Refining a minibinder against an ADP-ribosylglycohydrolase family protein

The starting design is a 73-residue minibinder that rests its third and fourth helices against an ADP-ribosylglycohydrolase family protein from Actinomycetes. Every structure described here, and every gain, loss or lack of change, is a computational estimate rather than a measurement.

Target sequence: MTADSSPHGPLERALSSLRGLAVGDALGSQYFVPVNYPLLKHRETPPGPWQWTDDTEMACSVVAVLAAHHRIDQDELARSFAVHHDFDRGYGPAVNRLLRLVREGGDWRELASALFNGQGSWGNGAAMRIAPLGAWYANDPEQATHQAEISAYPTHQHREAVVGAMAVAAAAALAADPAGPPSPGDLLDGVIALVPKSAVGAGLRRARDMLDYADAGTVAAVLGCGRRTTAHDTVPFALWSAARALGDYERGFWTTAQVGGDVDTTCAIVGGVVASGKAGAPPEAWTRRTEAFPDWLQVG

Starting binder sequence: MSLKEKLKELMKKYGNPEEKYESDSKLSFEQFKNKVLRLVSKKYRSKGVEFDSEEELLSLFEDYLKEYKEYKK

Predicted starting complex, target first:
Amino acid sequence: MTADSSPHGPLERALSSLRGLAVGDALGSQYFVPVNYPLLKHRETPPGPWQWTDDTEMACSVVAVLAAHHRIDQDELARSFAVHHDFDRGYGPAVNRLLRLVREGGDWRELASALFNGQGSWGNGAAMRIAPLGAWYANDPEQATHQAEISAYPTHQHREAVVGAMAVAAAAALAADPAGPPSPGDLLDGVIALVPKSAVGAGLRRARDMLDYADAGTVAAVLGCGRRTTAHDTVPFALWSAARALGDYERGFWTTAQVGGDVDTTCAIVGGVVASGKAGAPPEAWTRRTEAFPDWLQVG
Amino acid sequence: MSLKEKLKELMKKYGNPEEKYESDSKLSFEQFKNKVLRLVSKKYRSKGVEFDSEEELLSLFEDYLKEYKEYKK
């Protein structure tokens, strides 16, 4: 059975989310450079082109595996991550080493489980790449969370990283509702109901209670903004931003980016979730300035 | 020593432009510098710490190149 290529089928939804993820990643990373700090303050974009990072590269592997297998096959996902890994995309040292060893024939099950003295990575890297999977499973948010959990294990096995991925996929699936995006409260309530008890879940409950706060800086001070690069420091704030920006990609981007932190990753998550939903696409000009998907991503 | 001269020395010591960064030879110095700063900042961003200057980031580029050499072994 071929992938569904209709405009609103799972592949098209995943690709729409992926475009939003890539723009958020690429533009967000531009603000890591000091000459661009004043541009961020004034909500101005630097000249293009904007290169995406490991967030987008890994998200492309997720979409490629979904397109080929209609679900996450962990061995195929680990292979895709390893084969397509580009050192200059900004992977952390542990993931660089892991993917090099997998490419050389190593067993990802042994290698990923051994990270951090056997406790696994709790970084935000499983969450950062997964919104397109949520969009793929839009009509089944429970399956979205299950597949997101499966997708995390090749690189991130700590419970918080896994739950972070589940939360982001759930958010993207709920945002992709064809009847239109849910209210901000309904989005967060839906995600909270789908994730197990965790620091991510607790952060999401705090995000839910802060939906009426106007100042993103205040919210980031409570929830984090990815400065620690953990899932629980990243995902609650990203989903607070996304919930408030459904249908309005630019608002989502600027609300998220203004607080700094792990800005390419928070913006990738927000961009992927918002672009999963109706009227959530990034501005065409931003898409044109963003580096094209890699040549090896031959879907649709 | 200028930032341009420092960057050239690091590339010569740890890299081969024709091997790793050949496509970058067509970039202006400013474009290449900003690419390097972005890569270093992304890779080594401290927990909650903003990098204040281009010189600070370029001092980390040597560590970046050393890690790359270990990676490709």

On binder helix 3, Lys42 forms salt bridges with target Asp54, Asp55 and Asp264, and Arg45 pairs with target Asp262. Binder Arg38, Ser41 and Leu39 lie against target Val33, Phe32 and Asp88, respectively. On helix 4, binder Tyr64, Glu67, Tyr68 and Tyr71 gather around target Phe87. Each trial mutates the working design, meaning the best design found up to that point.

1. Binder Glu18 to Phe is predicted to be very harmful. The glutamate sits in a loop with no lasting contact with the target, and the mutant cannot be placed on the target reliably. The contacts offer no explanation, and the mutation is dropped.

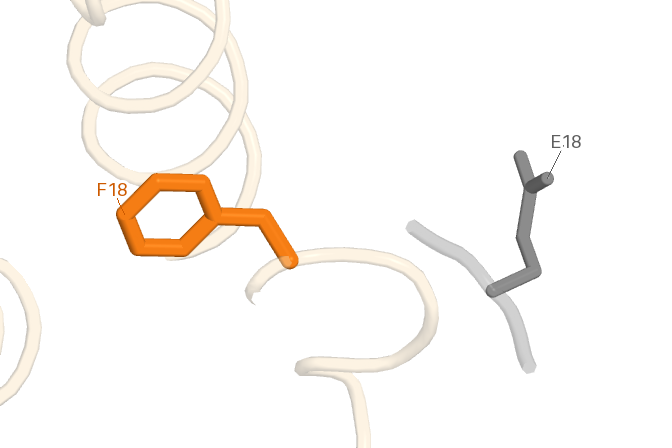
Glu18 to Phe, overlaid on the earlier pose with no target residue near enough to draw; close-ups show the old side chain in gray, the new one in orange and target residues in blue. Here and below, any dashes link polar atoms that lie close in one sampled model; the discussion ignores those that don't recur across predictions.

2. With binder Lys43 to Glu, predicted binding is greatly reduced. The lysine, on helix 3, donates a hydrogen bond to the backbone of target Tyr91, whereas the mutant has no dependable binding position. Glutamate reverses the charge on a helix that faces several target aspartates, so repulsion is a plausible cause. The starting design stands.

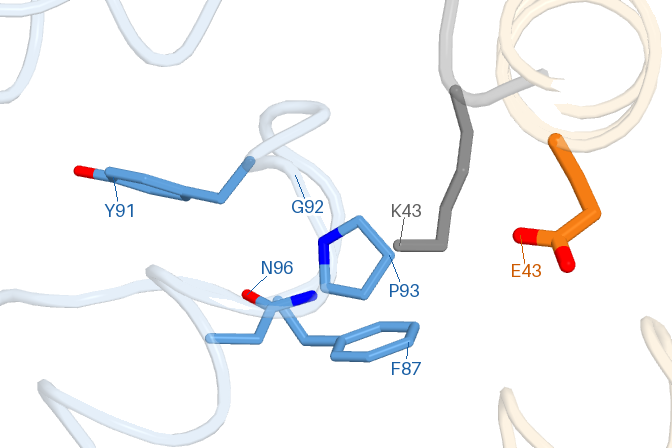
Lys43 to Glu, overlaid on the earlier pose near target Phe87, Tyr91 and Pro93.

3. Changing binder Ser41 to Asp also sharply reduces predicted binding. This helix 3 serine rests on target Phe32 and hydrogen-bonds to its backbone. With aspartate, the placement of the binder becomes uncertain. A larger, charged group probably fits poorly against an aromatic ring, and the change is rejected.

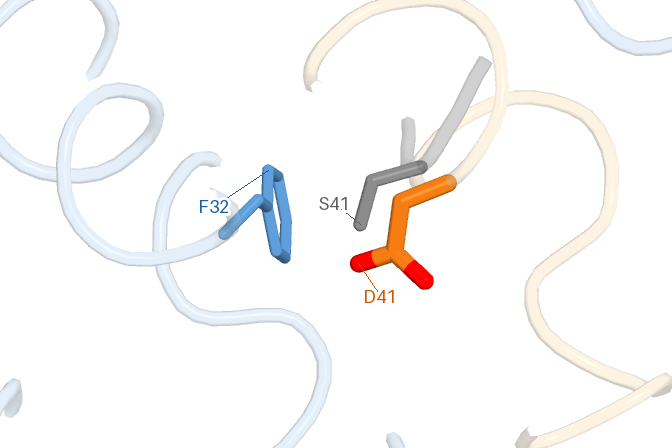
Ser41 to Asp beside target Phe32.

4. Binder Tyr21 to Ile, Lys43 to Phe and Ser46 to Ala are together predicted to be very harmful. Beforehand, loop residue Tyr21 grazes target Asp88, Lys43 bonds to the backbone of target Tyr91, and Ser46, on helix 3, just reaches target Arg227. The mutant yields no trustworthy complex, so the loss cannot be traced to a single mutation. None is kept.

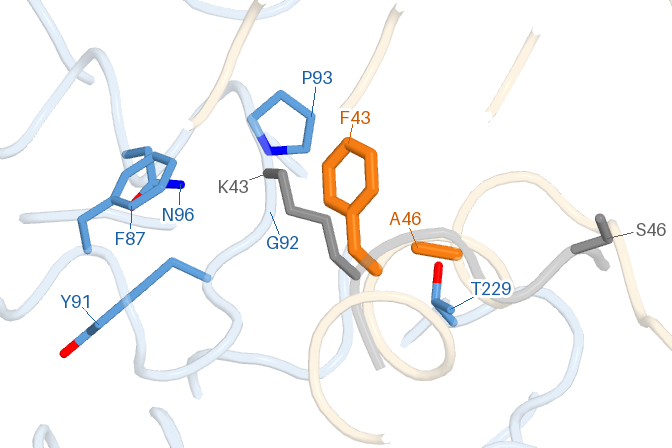
Lys43 to Phe and Ser46 to Ala, with target Phe87, Tyr91, Pro93 and Thr229.

5. Binder Tyr68 to Lys is predicted to be helpful. On helix 4, the tyrosine lies against target Phe87. Lysine preserves that contact and adds a salt bridge to target Asp88, which suggests that a hydrocarbon stem with a charged tip suits these neighboring aromatic and acidic residues. Elsewhere, binder Asn34 meets target Val33, while binder Phe51 and Leu57 lose their contacts with target Tyr37 and Pro34. This variant becomes the working design.

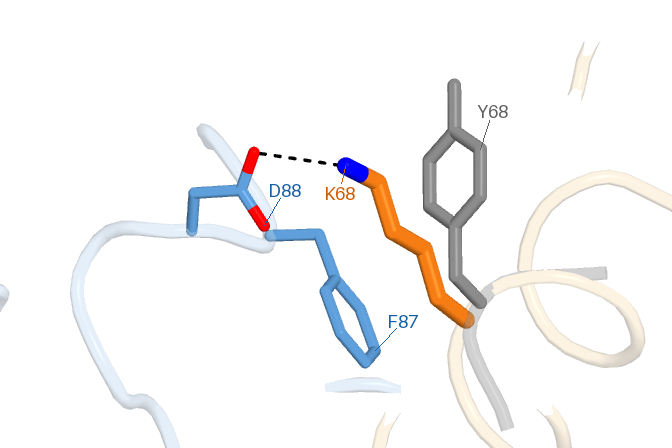
Tyr68 to Lys beside target Phe87 and Asp88.

6. Combining binder Leu37 to Ile, Lys43 to Phe and Ser46 to Ala improves predicted binding. All lie on helix 3. Ile37 rests on target Val33 as the leucine did, and Phe43 exchanges the backbone hydrogen bond to target Tyr91 for aromatic contact with target Phe87. The faint contacts of binder position 46 move from target Arg227 and Thr229 to the target stretch from Gly90 to Pro93. Binder Lys35 and Asp52 also gain hydrogen bonds to target Gln51 and Tyr37.

The aromatic contact may contribute, but no mutation is tested alone. Phe43 and Ala46 also appear in trial 4, so the different outcome presumably reflects their company: the binder now has Tyr21, Ile37 and Lys68. All three mutations are carried forward.

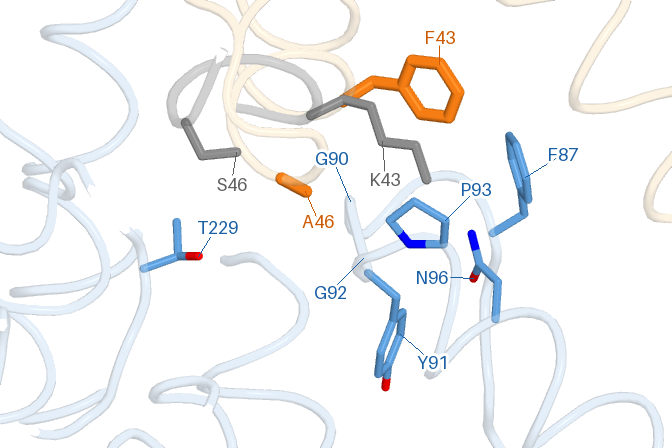
Lys43 to Phe and Ser46 to Ala, with target Phe87, Gly90 through Pro93, and Thr229.

7. Reverting binder Lys68 to Tyr greatly reduces predicted binding. The lysine contacts target Phe87 and forms a salt bridge with target Asp88, while the restored tyrosine holds on to neither. The binder shifts and loses contacts with target Gln51 and Val33. This supports the inference that Lys68 helps to position helix 4, and the lysine stays.

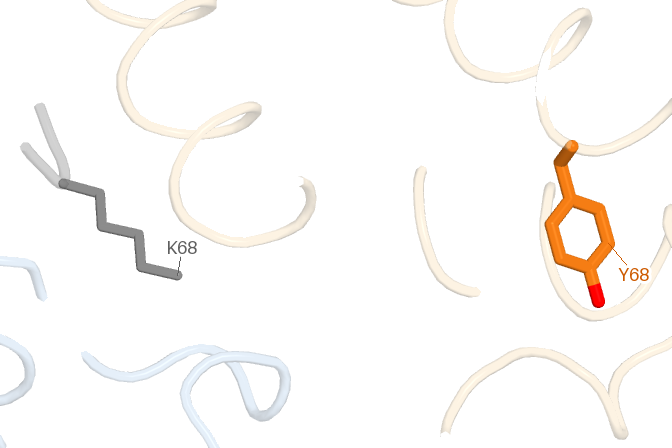
Lys68 to Tyr, with the old binder overlaid on the new pose and no target residue near enough to draw.

8. The set of binder Arg38 to Lys, Glu67 to Pro and Lys68 to Arg is predicted to be very harmful. Arg38 hydrogen-bonds to target Ser29 and leans on target Val33, but the shorter lysine only skims the surface. Pro67 loses the glutamate's marginal contact with target Phe87, and Arg68 brushes target Pro93 instead of pairing with target Asp88. The pose shifts even though both positive charges are preserved. Proline may distort helix 4, but its effect cannot be separated from the others. The set is discarded.

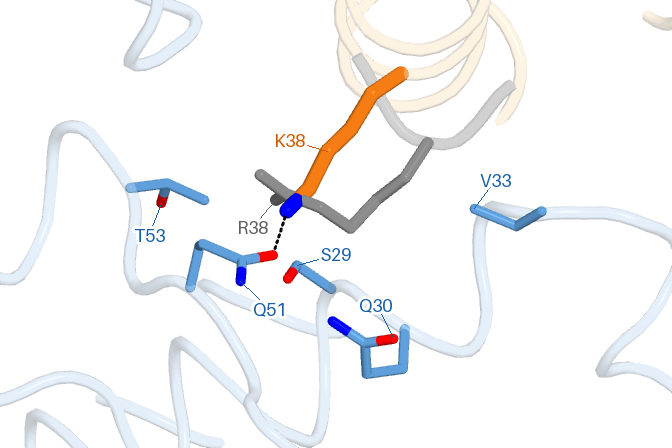
Arg38 to Lys among target Ser29, Gln30, Val33 and Gln51.

9. Predicted binding is reduced by binder Tyr64 to Phe. Either ring can lie against target Phe87, but only tyrosine has the hydroxyl that hydrogen-bonds to target Asp88. Contacts with target Gln51 and Tyr37 are also lost elsewhere. Because the side chains differ only in that hydroxyl, it appears to be a useful part of the helix 4 interface. Tyr64 is retained.

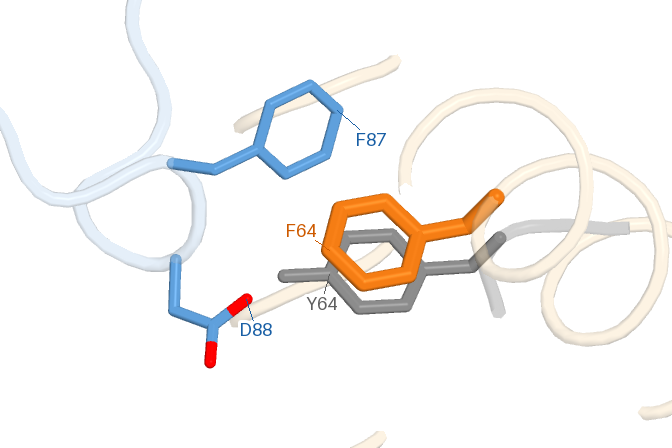
Tyr64 to Phe beside target Phe87 and Asp88.

10. Binder Lys42 to Ser brings a large reduction in predicted binding. The lysine extends past target Phe32, Thr53 and Gly90 to reach target Asp54, Asp55 and Asp264. Serine, short and neutral, makes only glancing contact with target Gly90 and Asp264. The binder shifts, and its Arg45 picks up salt bridges to target Asp262 and Asp264, but these apparently cannot replace a lysine within the acidic cluster. The working design keeps Lys42.

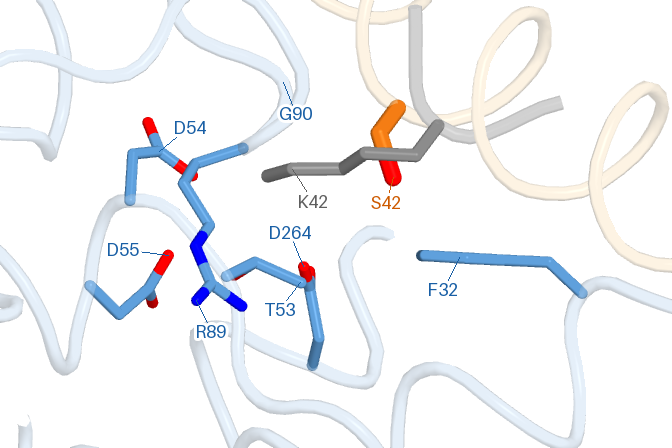
Lys42 to Ser, with target Phe32, Asp54, Asp55 and Asp264.

11. Together, binder Arg38 to Ser, Glu54 to Arg and Glu67 to Gln are predicted to be very harmful. Ser38 hydrogen-bonds to the backbone of target Ser29 but lacks the arginine's close fit against target Ser29 and Val33. On helix 4, Arg54 loses the glutamate's contact with target Pro34, and Gln67 remains at the fringe of target Phe87. The pose shifts. Losing Arg38 is a reasonable suspect, as in trial 8, though neither trial isolates it. Nothing is carried forward.

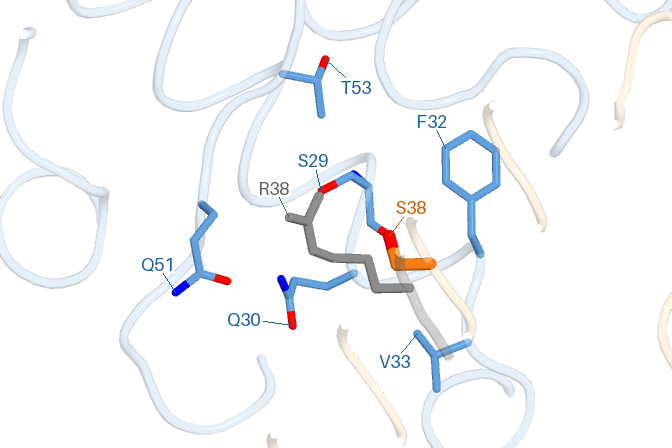
Arg38 to Ser among target Ser29, Gln30, Phe32 and Val33.

12. Binder Glu18 to Phe, applied to the current working design, is predicted to be helpful. Neither side chain makes a lasting target contact from this loop, so any benefit is probably indirect. Binder Arg38 and Arg45 gain hydrogen bonds to the backbones of target Gln51 and Gly90, and binder Ser41 settles against target Phe32, while contacts with target Pro93 and Tyr37 are lost. The contacts do not show how the mutation causes this. The contrast with trial 1 shows that its predicted effect depends on the rest of the sequence. Phe18 joins the working design.

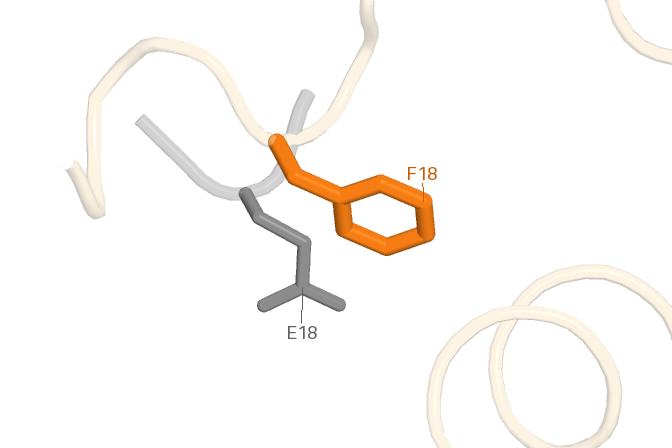
Glu18 to Phe, with no target residue near enough to draw.

13. Binder Glu67 to Gln leaves predicted binding essentially unchanged. Both side chains only graze target Phe87 from helix 4, so the charge here seems to matter little. This also makes Gln67 a less likely cause of the loss in trial 11. The mutation appears harmless, but the working design keeps Glu67.

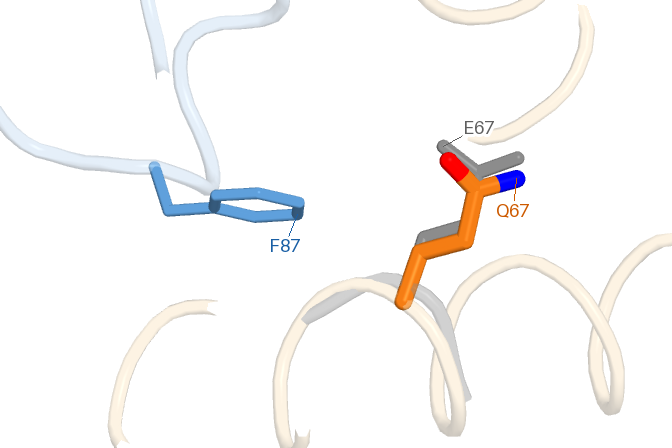
Glu67 to Gln beside target Phe87.

14. Changing binder Lys68 to Leu is predicted to be very harmful. Leucine keeps none of the lysine's contacts with target Phe87 and Asp88, and the binder adopts a different pose. Taken with the tyrosine results, this suggests that hydrophobic bulk cannot substitute for a well-placed salt bridge. The mutation is rejected.

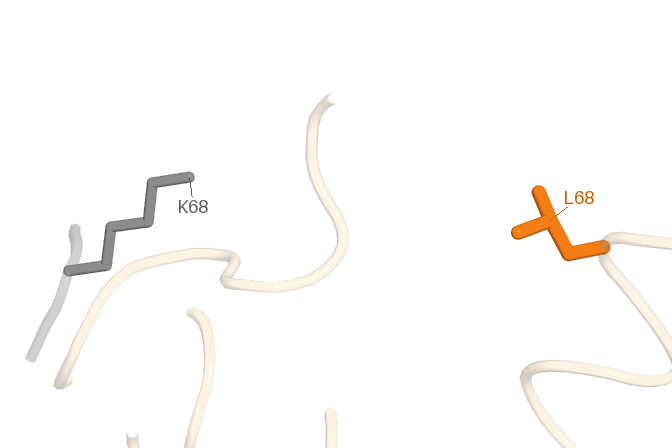
Lys68 to Leu, with the old binder overlaid on the new pose and no target residue near enough to draw.

15. With binder Leu39 to Arg, predicted binding is greatly reduced. The helix 3 leucine lies against target Asp88. In a different pose, the arginine forms salt bridges with target Asp54 and Asp55 and a hydrogen bond to the backbone of target Gly90. Those aspartates are partners of binder Lys42 in the working design, so the arginine may compete for them at the expense of the wider interface. Leu39 stays.

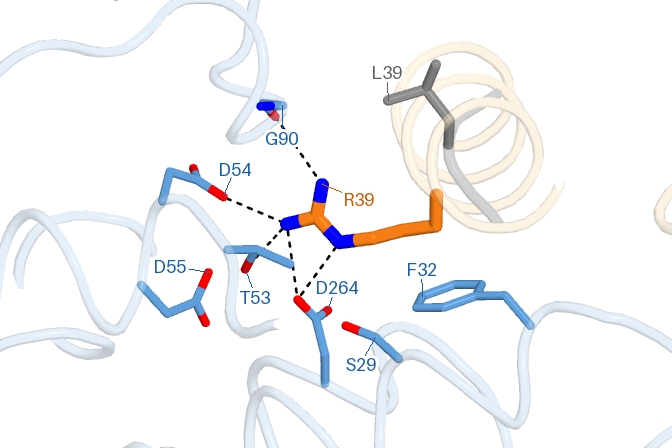
Leu39 to Arg, with target Asp54, Asp55, Gly90 and Asp264.

16. Binder Arg38 to Glu, Leu39 to Ile and Ser41 to Asp are jointly predicted to be very harmful. The original residues engage target Ser29, Phe32, Val33, Gln51 and Asp88, whereas the mutant cannot be positioned with any certainty. Added negative charge on helix 3 probably conflicts with the acidic target surface. That reading agrees with trials 2 and 3, although the individual effects are unresolved here. The set is dropped.

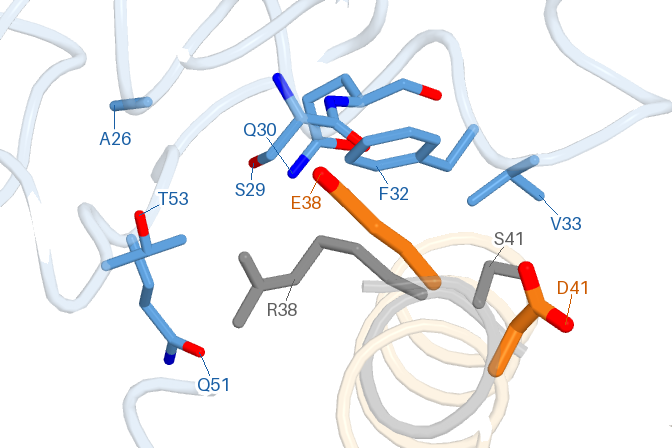
Arg38 to Glu and Ser41 to Asp, overlaid on the earlier pose near target Ser29, Phe32, Val33 and Gln51.

The best design overall comes from trial 12 and carries Glu18 to Phe, Leu37 to Ile, Lys43 to Phe, Ser46 to Ala and Tyr68 to Lys. Its predicted binding is greatly improved over the start, and its interface is modelled with confidence.

Final binder sequence: MSLKEKLKELMKKYGNPFEKYESDSKLSFEQFKNKVIRLVSKFYRAKGVEFDSEEELLSLFEDYLKEKKEYKK

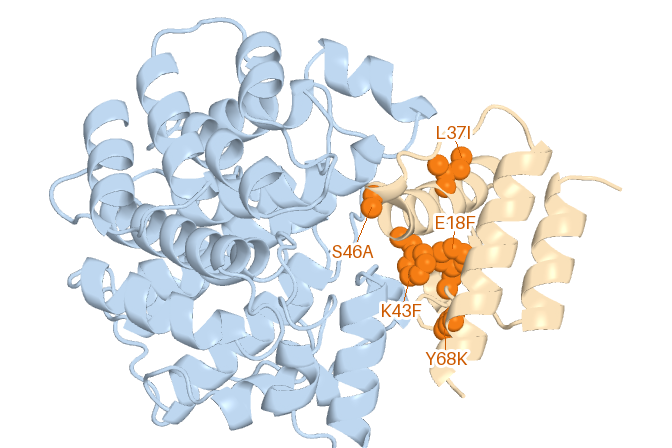
The final complex, with the target in pale blue, the binder in pale orange and side chains that differ from the start as orange spheres.

The predictions favor a binder whose helix 3 presents long, positive side chains in particular places. Lys42 reaches target Asp54, Asp55 and Asp264, and has the most direct support. Arg45 pairs with target Asp262 and Arg38 bonds to target Ser29 and Gln51, although neither is tested alone. Around them, the favored binder has a small Ser41 against target Phe32 and nonpolar Ile37, Leu39 and Phe43 against target Val33, Asp88 and Phe87.

On helix 4, the predictions favor side chains that rest on target Phe87 while also bonding to target Asp88, as binder Tyr64 and Lys68 do. Binder Tyr71, which is never varied, extends the interface to target His85, Arg100 and Arg103. The changes to avoid in the binder are acidic residues on the contact face of helix 3, arginine at position 39, a short neutral residue at 42, loss of the hydroxyl at 64, and tyrosine or leucine at 68.